# A nanobody against a Rhizobium DUF6894 protein

The surface this nanobody covers combines a largely hydrophobic helical face with neighbouring strands and loops rich in acidic side chains. It belongs to a DUF6894 family protein from an unclassified Rhizobium, and the sequence shown may be one domain of that protein.

Target: MSFRESHKRLMPFTFHGTADRQPSFRPLMEDKMLFYFNVRSDESFDADDEGIDLPSLEAARREATKSAREMVAELILYDQRIDGMRFEITDEKGNVLSTVPFRDVIKFD

Starting nanobody: QVQLVESGGGSVQPGESLRLSCQASGRISSFFSLAWYRQAPGKQRELVARINRNDNIEYGDSAWGRFTISRDNTRNTVYLQMTSLNVEDTAVYYCNGLEGFSGRSFKLTGYWGRGTQVTVSS

Structure prediction before any mutation:
């Protein structure tokens, strides 16, 4: 299951009054942020240009961990090195909010 | 889904050269890696050559010094140029690709071609 196909945006619940202000009222908010899932390795960097709306950084880390496990399985099957591969989870400005190293998703003794 | 189709196999004599091609149905610039493997009768499949998206190349022991992997992103094709062929190079040669990272599901997906037979005999 892919990140992008699993995370459909909810229709925005908006206060569509143009110039209308409702400062004293806070309705139920869409609790999603846009996260970018870049992949960095010792020799390369693959940027995510689309991003995915998710409810929290913790949700983003869970999705990155799941994806990393799947990718490591394929790398192992094709006898490829992991060589410092990691997800860098960023905001829209490129600030790294969290890092998920691929080697950390492997369980050893 | 990406399809990989090999061509260029055939029968040759020892010392001759042969160029294999692998045509992808999608853009190969989005592949994490592309590779040639081979399998001779009664043997395990082995890596011949691999090229990743930053053009780093790994050659298997049997290919070093004699074979060259390359790609043409505009034709969505990866090549294996084989020179100085000998009878031990007789095998089915398979194209392999690990796809991911291009706005897709953020997972690596392996694709294999059906293979092309290379036979070296005198």

Numbering is sequential along each chain, rather than following an antibody scheme. All structures and effects on binding here are computational judgements, not measurements.

At the outset, the binder's CDR3 lies across target Val39, Met71, Leu75 and Tyr78. CDR2 engages target Glu43 and Asp46, while CDR1 reaches target Gln80 and Met85. Each step edits the running best and is compared with it.

## 1. N96R+L108R

With N96R+L108R, the nanobody is predicted to bind more weakly. In CDR3, Asn96 originally rests against target Tyr78, and Leu108 against target Met71, Glu74 and Leu75. The variant has no reliable pose, but two long, charged side chains plausibly suit this mostly nonpolar face poorly.

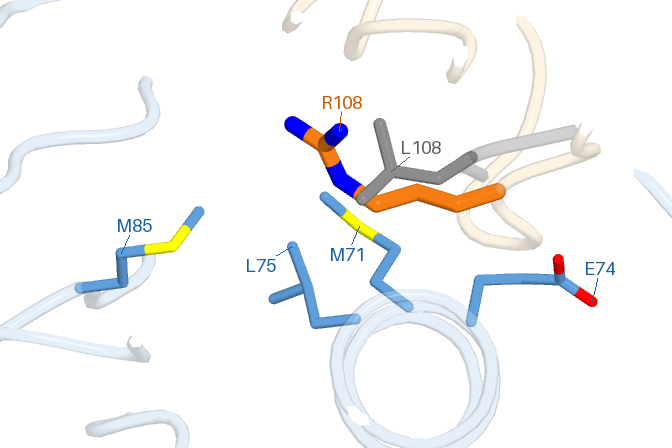
L108R overlaid on the earlier pose near target Met71, Glu74 and Leu75, with the old side chain gray, the new one orange and target residues blue. These views use one predicted model apiece and draw its polar contacts as dashes; the discussion ignores those that don't recur across predictions.

## 2. N52Y+L98I

Predicted affinity is lower for N52Y+L98I. Asn52 in CDR2 only grazes target Glu43, whereas Leu98 in CDR3 sits against target Tyr78 and Gln80. Tyrosine adds bulk and isoleucine branches closer to the backbone. Either could disturb the fit, but the variant's placement is too uncertain to tell.

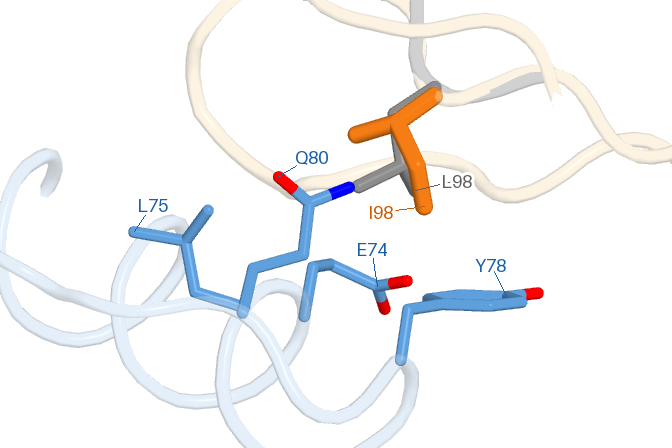
L98I overlaid on the earlier pose near target Tyr78 and Gln80.

## 3. R104G

R104G leaves predicted affinity essentially unchanged. This CDR3 position hydrogen-bonds to target Arg4 through its backbone, which glycine does equally well. The side chain appears dispensable, and the starting design remains the running best.

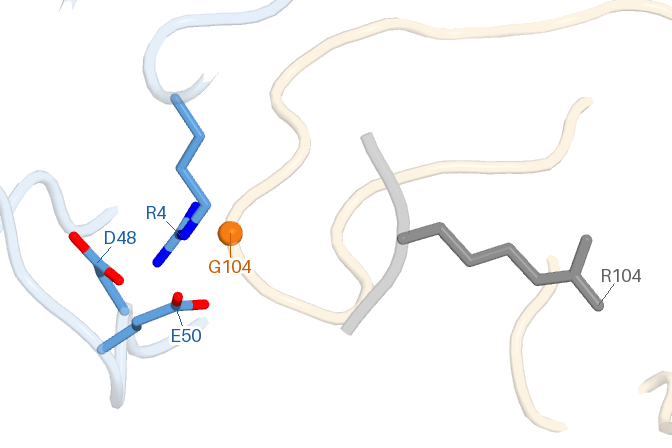
R104G near target Arg4, Asp48 and Glu50, with the old binder overlaid on the new pose.

## 4. L108R

L108R alone is expected to reduce affinity. No dependable pose emerges, so this edit is harmful without its partner from step 1. Although target Glu74 offers a nearby negative charge, leucine's nonpolar contact with target Met71 and Leu75 probably matters more.

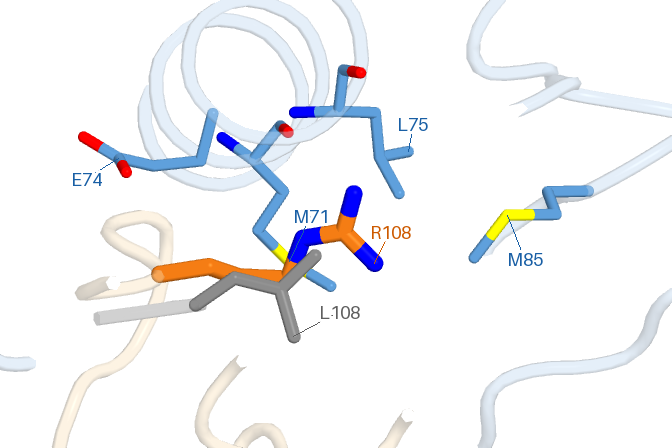
L108R overlaid on the earlier pose beside target Met71, Glu74, Leu75 and Met85.

## 5. F32N+G103Q

The modelled interface deteriorates with F32N+G103Q. Phe32 in CDR1 covers target Leu75, Gln80 and Met85, while Gly103 in CDR3 skims target Arg4 and Glu50. The new pose is uncertain. Losing the aromatic cover is a plausible cause, though replacing a flexible glycine may also contribute.

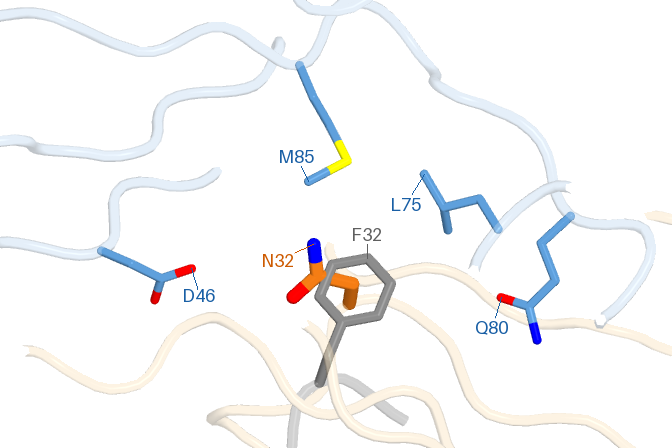
F32N with target Leu75, Gln80 and Met85.

## 6. N54K+G100F

The N54K+G100F variant is predicted to bind far more tightly and becomes the running best. Gly100 in CDR3 has no lasting target contact, but Phe100 nestles against target Val39, Asp46, Met71 and Met85. In CDR2, Lys54 trades asparagine's hydrogen bond to the target Glu43 backbone for one to the Asp42 backbone, and lies along Glu43.

The pose shifts: binder Asn52 now hydrogen-bonds to target Glu43, binder Phe106 reaches target Ile52, and binder Leu108 leaves target Met71. Filling a hydrophobic site and bringing a positive charge to an acidic loop both make chemical sense, and their contributions cannot be separated.

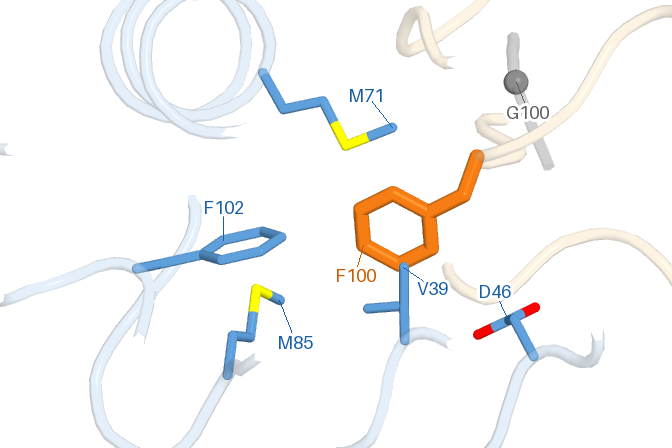
G100F among target Val39, Asp46, Met71, Met85 and Phe102.

## 7. N52I+F100Y

N52I+F100Y is predicted to destabilize the complex severely. Ile52 gives up the hydrogen bond to target Glu43 and touches target Gln80 instead. Tyr100 keeps target Val39 and Met71 and hydrogen-bonds to Asp46, but loses Met85. The binder shifts, breaking the bonds from its Ser33 to target Gln80 and from its Arg50 to the target Tyr78 backbone. The new contacts apparently cannot repay the disrupted polar network.

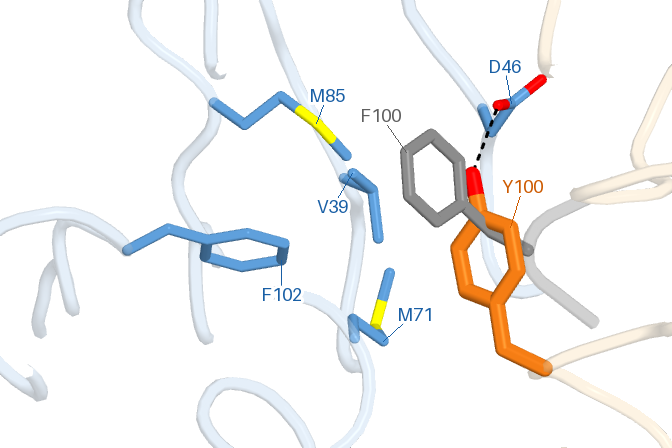
F100Y among target Val39, Asp46, Met71 and Met85.

## 8. S102D+F106L

The modelled interface improves with S102D+F106L, and both CDR3 edits are carried forward. Binder position 102 makes no persistent contact before or after. Leu106 retains target Phe37 and Ser67, loses Asp48 and Ile52, and adds a backbone hydrogen bond to Ser67. Binder Phe100 also reaches target Phe102. The smaller leucine may let the loop settle better, although an indirect effect of aspartate is possible.

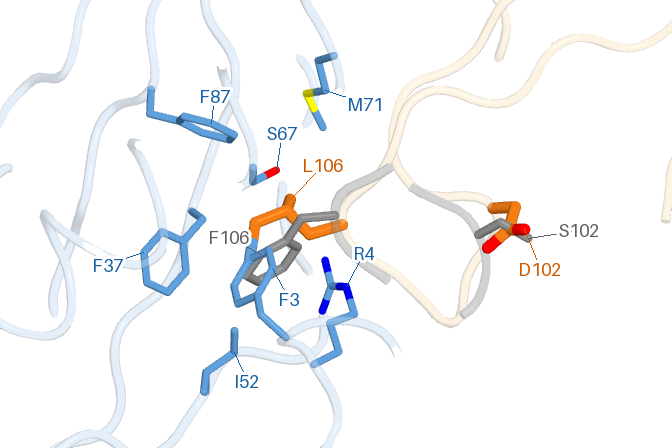
S102D+F106L with target Phe37, Ile52, Ser67 and Met71.

## 9. G110A

G110A makes no appreciable difference to predicted affinity and is not kept. Its methyl group turns a glancing CDR3 contact with target Tyr78 into a firmer one, while binder Phe100 loses target Phe102. The two changes may offset each other.

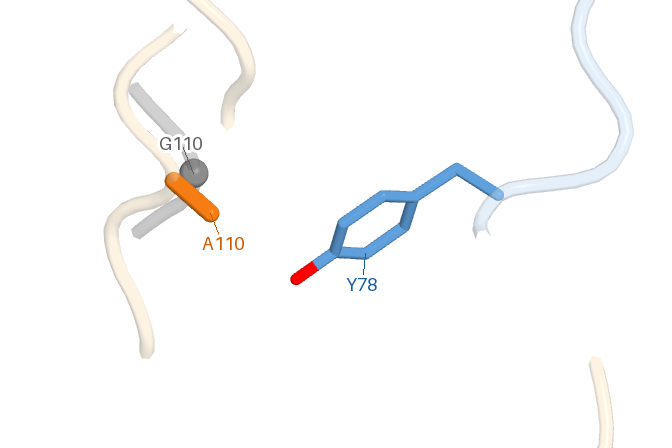
G110A beside target Tyr78.

## 10. F100S+G110R

Predicted affinity is much lower with F100S+G110R, and the binder cannot be placed reliably. Serine removes the ring that sits among target Val39, Met71, Met85 and Phe102, probably leaving that site unfilled. Arginine may additionally crowd target Tyr78.

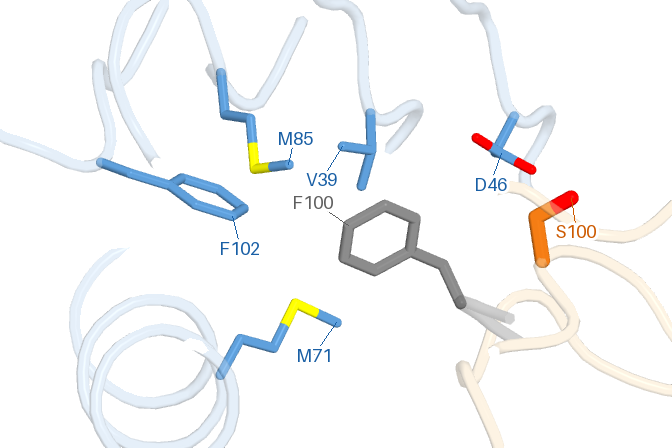
F100S overlaid on the earlier pose among target Val39, Met71, Met85 and Phe102.

## 11. F100P+S105N

F100P+S105N is expected to reduce affinity sharply. Ser105 in CDR3 only brushes target Ser2 and Arg4, so the likelier cause is proline, which removes the Phe100 ring and constrains the backbone. With paired edits and no trustworthy pose, this remains an inference.

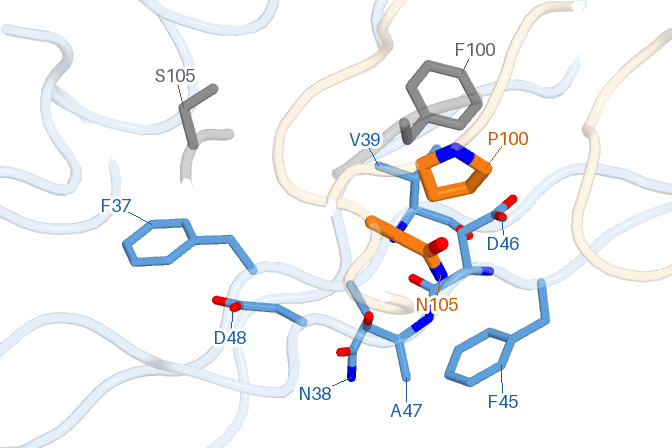
F100P+S105N overlaid on the earlier pose near target Phe37, Val39 and Asp46.

## 12. R50Y+F101D

With R50Y+F101D, the nanobody is predicted to bind far more weakly. Arg50 in CDR2 hydrogen-bonds to the backbone of target Tyr78 and Asp79, and Phe101 in CDR3 lies over target Val39, Asp46, Ala47 and Asp48. The variant's pose is unresolved. Tyrosine lacks arginine's multiple hydrogen-bond donors, and aspartate would replace a ring with a negative charge beside two others.

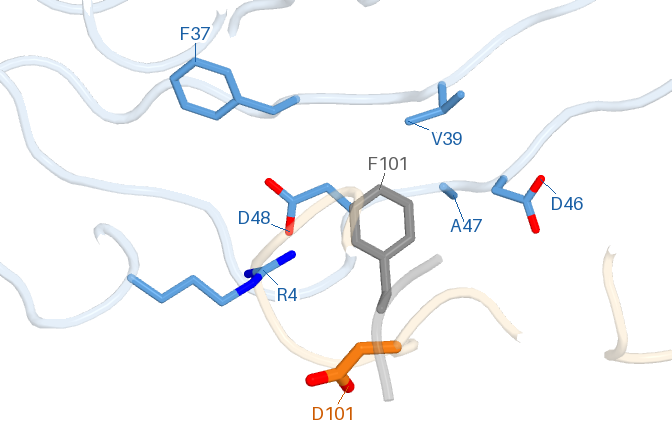
F101D overlaid on the earlier pose near target Val39, Asp46, Ala47 and Asp48.

## 13. R104G

R104G, applied to the present running best, is expected to enhance affinity and is carried forward. Arg104 now makes only marginal contact with target Arg4 and Glu50, and glycine keeps just the latter. The contacts do not explain the gain. Because the same edit is neutral in step 3, its value appears to depend on the surrounding loop and pose.

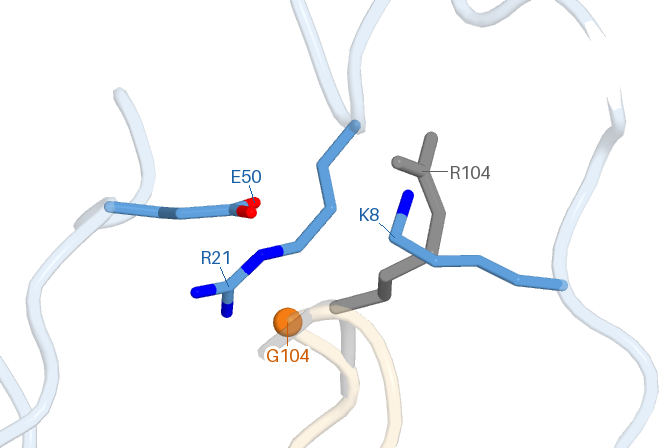
R104G near target Lys8, Arg21 and Glu50, with the old binder overlaid on the new pose.

## 14. R50Q+S105H

Predicted affinity holds steady with R50Q+S105H, so the running best stays. Gln50 keeps the hydrogen bond to the target Asp79 backbone and adds one to Gln80, while the binder's framework Tyr37 takes over the bond to the target Tyr78 backbone. Position 105 stays clear of the target. Hydrogen bonding, more than charge, seems to be what position 50 supplies.

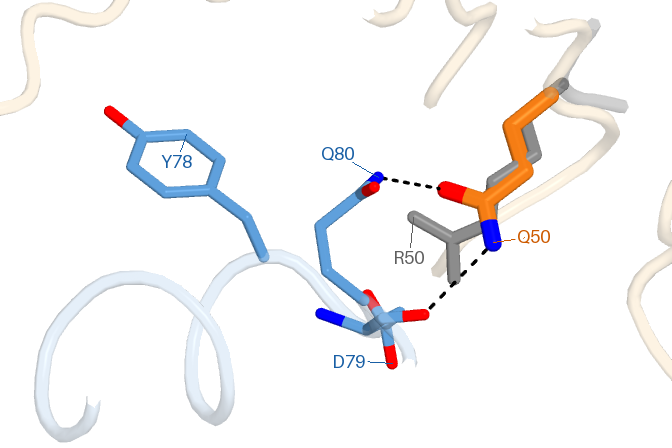
R50Q with target Tyr78, Asp79 and Gln80.

## 15. S33T+G104N

S33T+G104N is predicted to destabilize the complex. In CDR1, Thr33 loses serine's hydrogen bond to target Gln80, while position 104 still only skims target Glu50. Binder Phe32, Arg50 and Leu98 lose contacts with target Leu75, Asp79 and Gln80, respectively. Threonine's extra methyl may unsettle this cluster, though the loss of glycine could also matter.

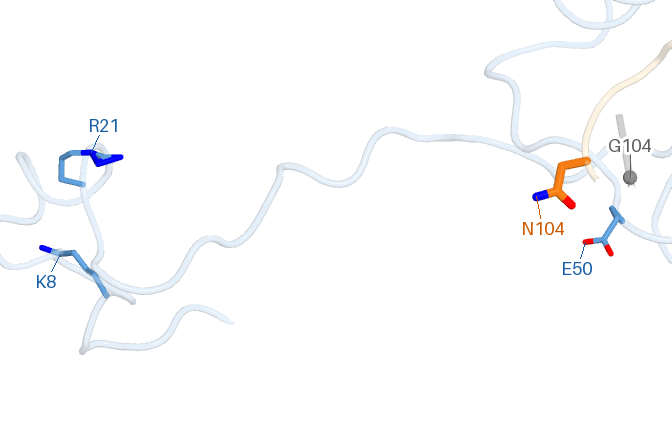
G104N near target Lys8, Arg21 and Glu50.

## 16. R53K+F101N

The modelled interface deteriorates markedly with R53K+F101N. In CDR2, Lys53 preserves the salt bridge to target Asp46 but loses arginine's hydrogen bond to target Ser44. Asn101 gives up the ring's whole footprint, across target Phe37 to Val39 and Asp46 to Asp48. The pose shifts, and binder Ser33 releases target Gln80. The lost aromatic surface is probably the greater cost.

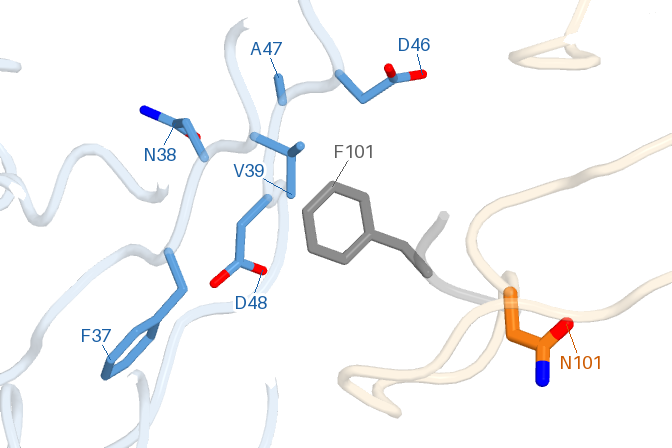
F101N with target Phe37, Asn38, Val39, Asp46, Ala47 and Asp48.

## 17. F101Y+K107Y

Predicted affinity is far lower for F101Y+K107Y. Tyr101 adds a hydroxyl to a closely surrounded ring, and Tyr107 replaces a CDR3 lysine that hardly reaches target Met71. No convincing pose is found, leaving the cause open.

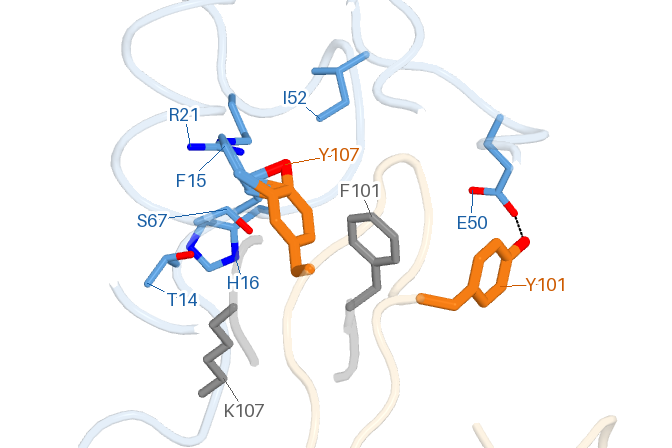
F101Y+K107Y with target Phe15, Arg21, Glu50, Ile52 and Ser67.

## 18. N96T+G103Q

The N96T+G103Q variant is predicted to bind more weakly. The two positions lose their faint contacts with target Tyr78 and Glu50, respectively, while binder Phe32 and Tyr37 gain contacts. These small changes explain little. G103Q also features in the decline at step 5, hinting that the loop benefits from glycine here.

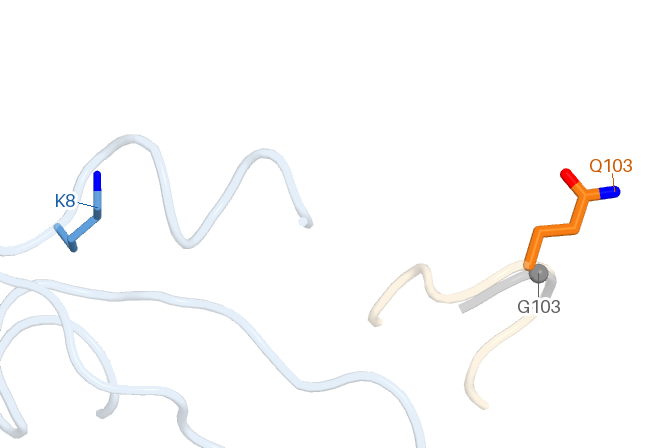
G103Q near target Lys8.

## 19. L98I+F101Y

L98I+F101Y is expected to reduce affinity greatly. Ile98 keeps target Tyr78 but loses Gln80. Tyr101 hydrogen-bonds to the backbone of target Phe37, Val39 and Asp46, yet no longer lies snugly against Phe37, Asn38 and Val39. Binder Phe32 loses target Leu75, and framework Trp112 loses its hydrogen bond to target Tyr78. Extra polar bonds apparently do not make up for the poorer fit, though neither edit is tested alone.

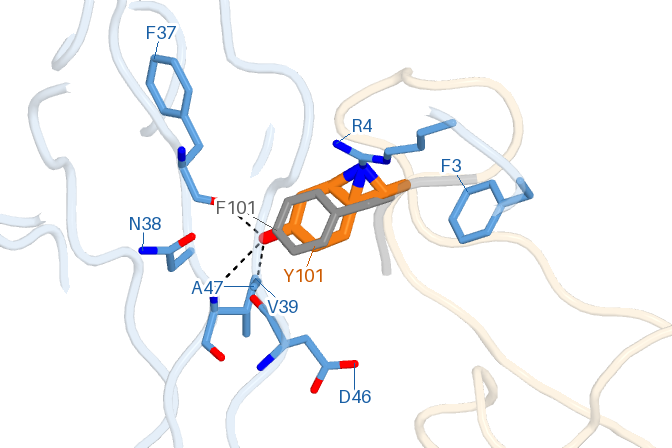
F101Y with target Phe37, Asn38, Val39, Asp46 and Ala47.

## What the target favors

The best design is that of step 13, carrying N54K+G100F+S102D+R104G+F106L. Its modelled interface is confident, and it is predicted to bind far more tightly than the starting nanobody.

Final nanobody: QVQLVESGGGSVQPGESLRLSCQASGRISSFFSLAWYRQAPGKQRELVARINRKDNIEYGDSAWGRFTISRDNTRNTVYLQMTSLNVEDTAVYYCNGLEFFDGGSLKLTGYWGRGTQVTVSS

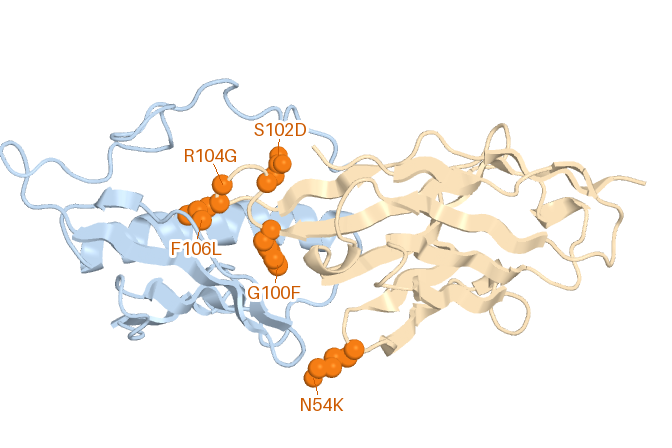
The final complex, with the target pale blue, the binder pale orange and side chains that differ from the start as orange spheres.

The predictions favor a hydrophobic core built on two adjacent binder phenylalanines. Phe100 fills the site among target Val39, Met71 and Met85, and Phe101 covers the strand surface around target Phe37 and Val39. Binder Phe32, Leu98 and Leu108 cover the helical face around target Leu75 and Tyr78, with Trp112 also on Tyr78, while Leu106 sits against target Phe37 and Ser67.

Around this core, they favor hydrogen-bond donors and positive charge. Binder Asn52, Lys54 and Asn56 meet target Glu43, and Arg53 pairs with target Asp46. Binder Ser33 and either arginine or glutamine at position 50 hold the target's Tyr78 to Gln80 stretch. Glycine suits binder position 104 in the final loop, and possibly 103.

The predictions argue against arginine at binder position 108 and, on the evidence of paired edits, against small or polar replacements for Phe32, Phe100 and Phe101. Even the conservative changes of tyrosine at 100 or 101, isoleucine at 98 and threonine at 33 appear only in variants with lower predicted affinity.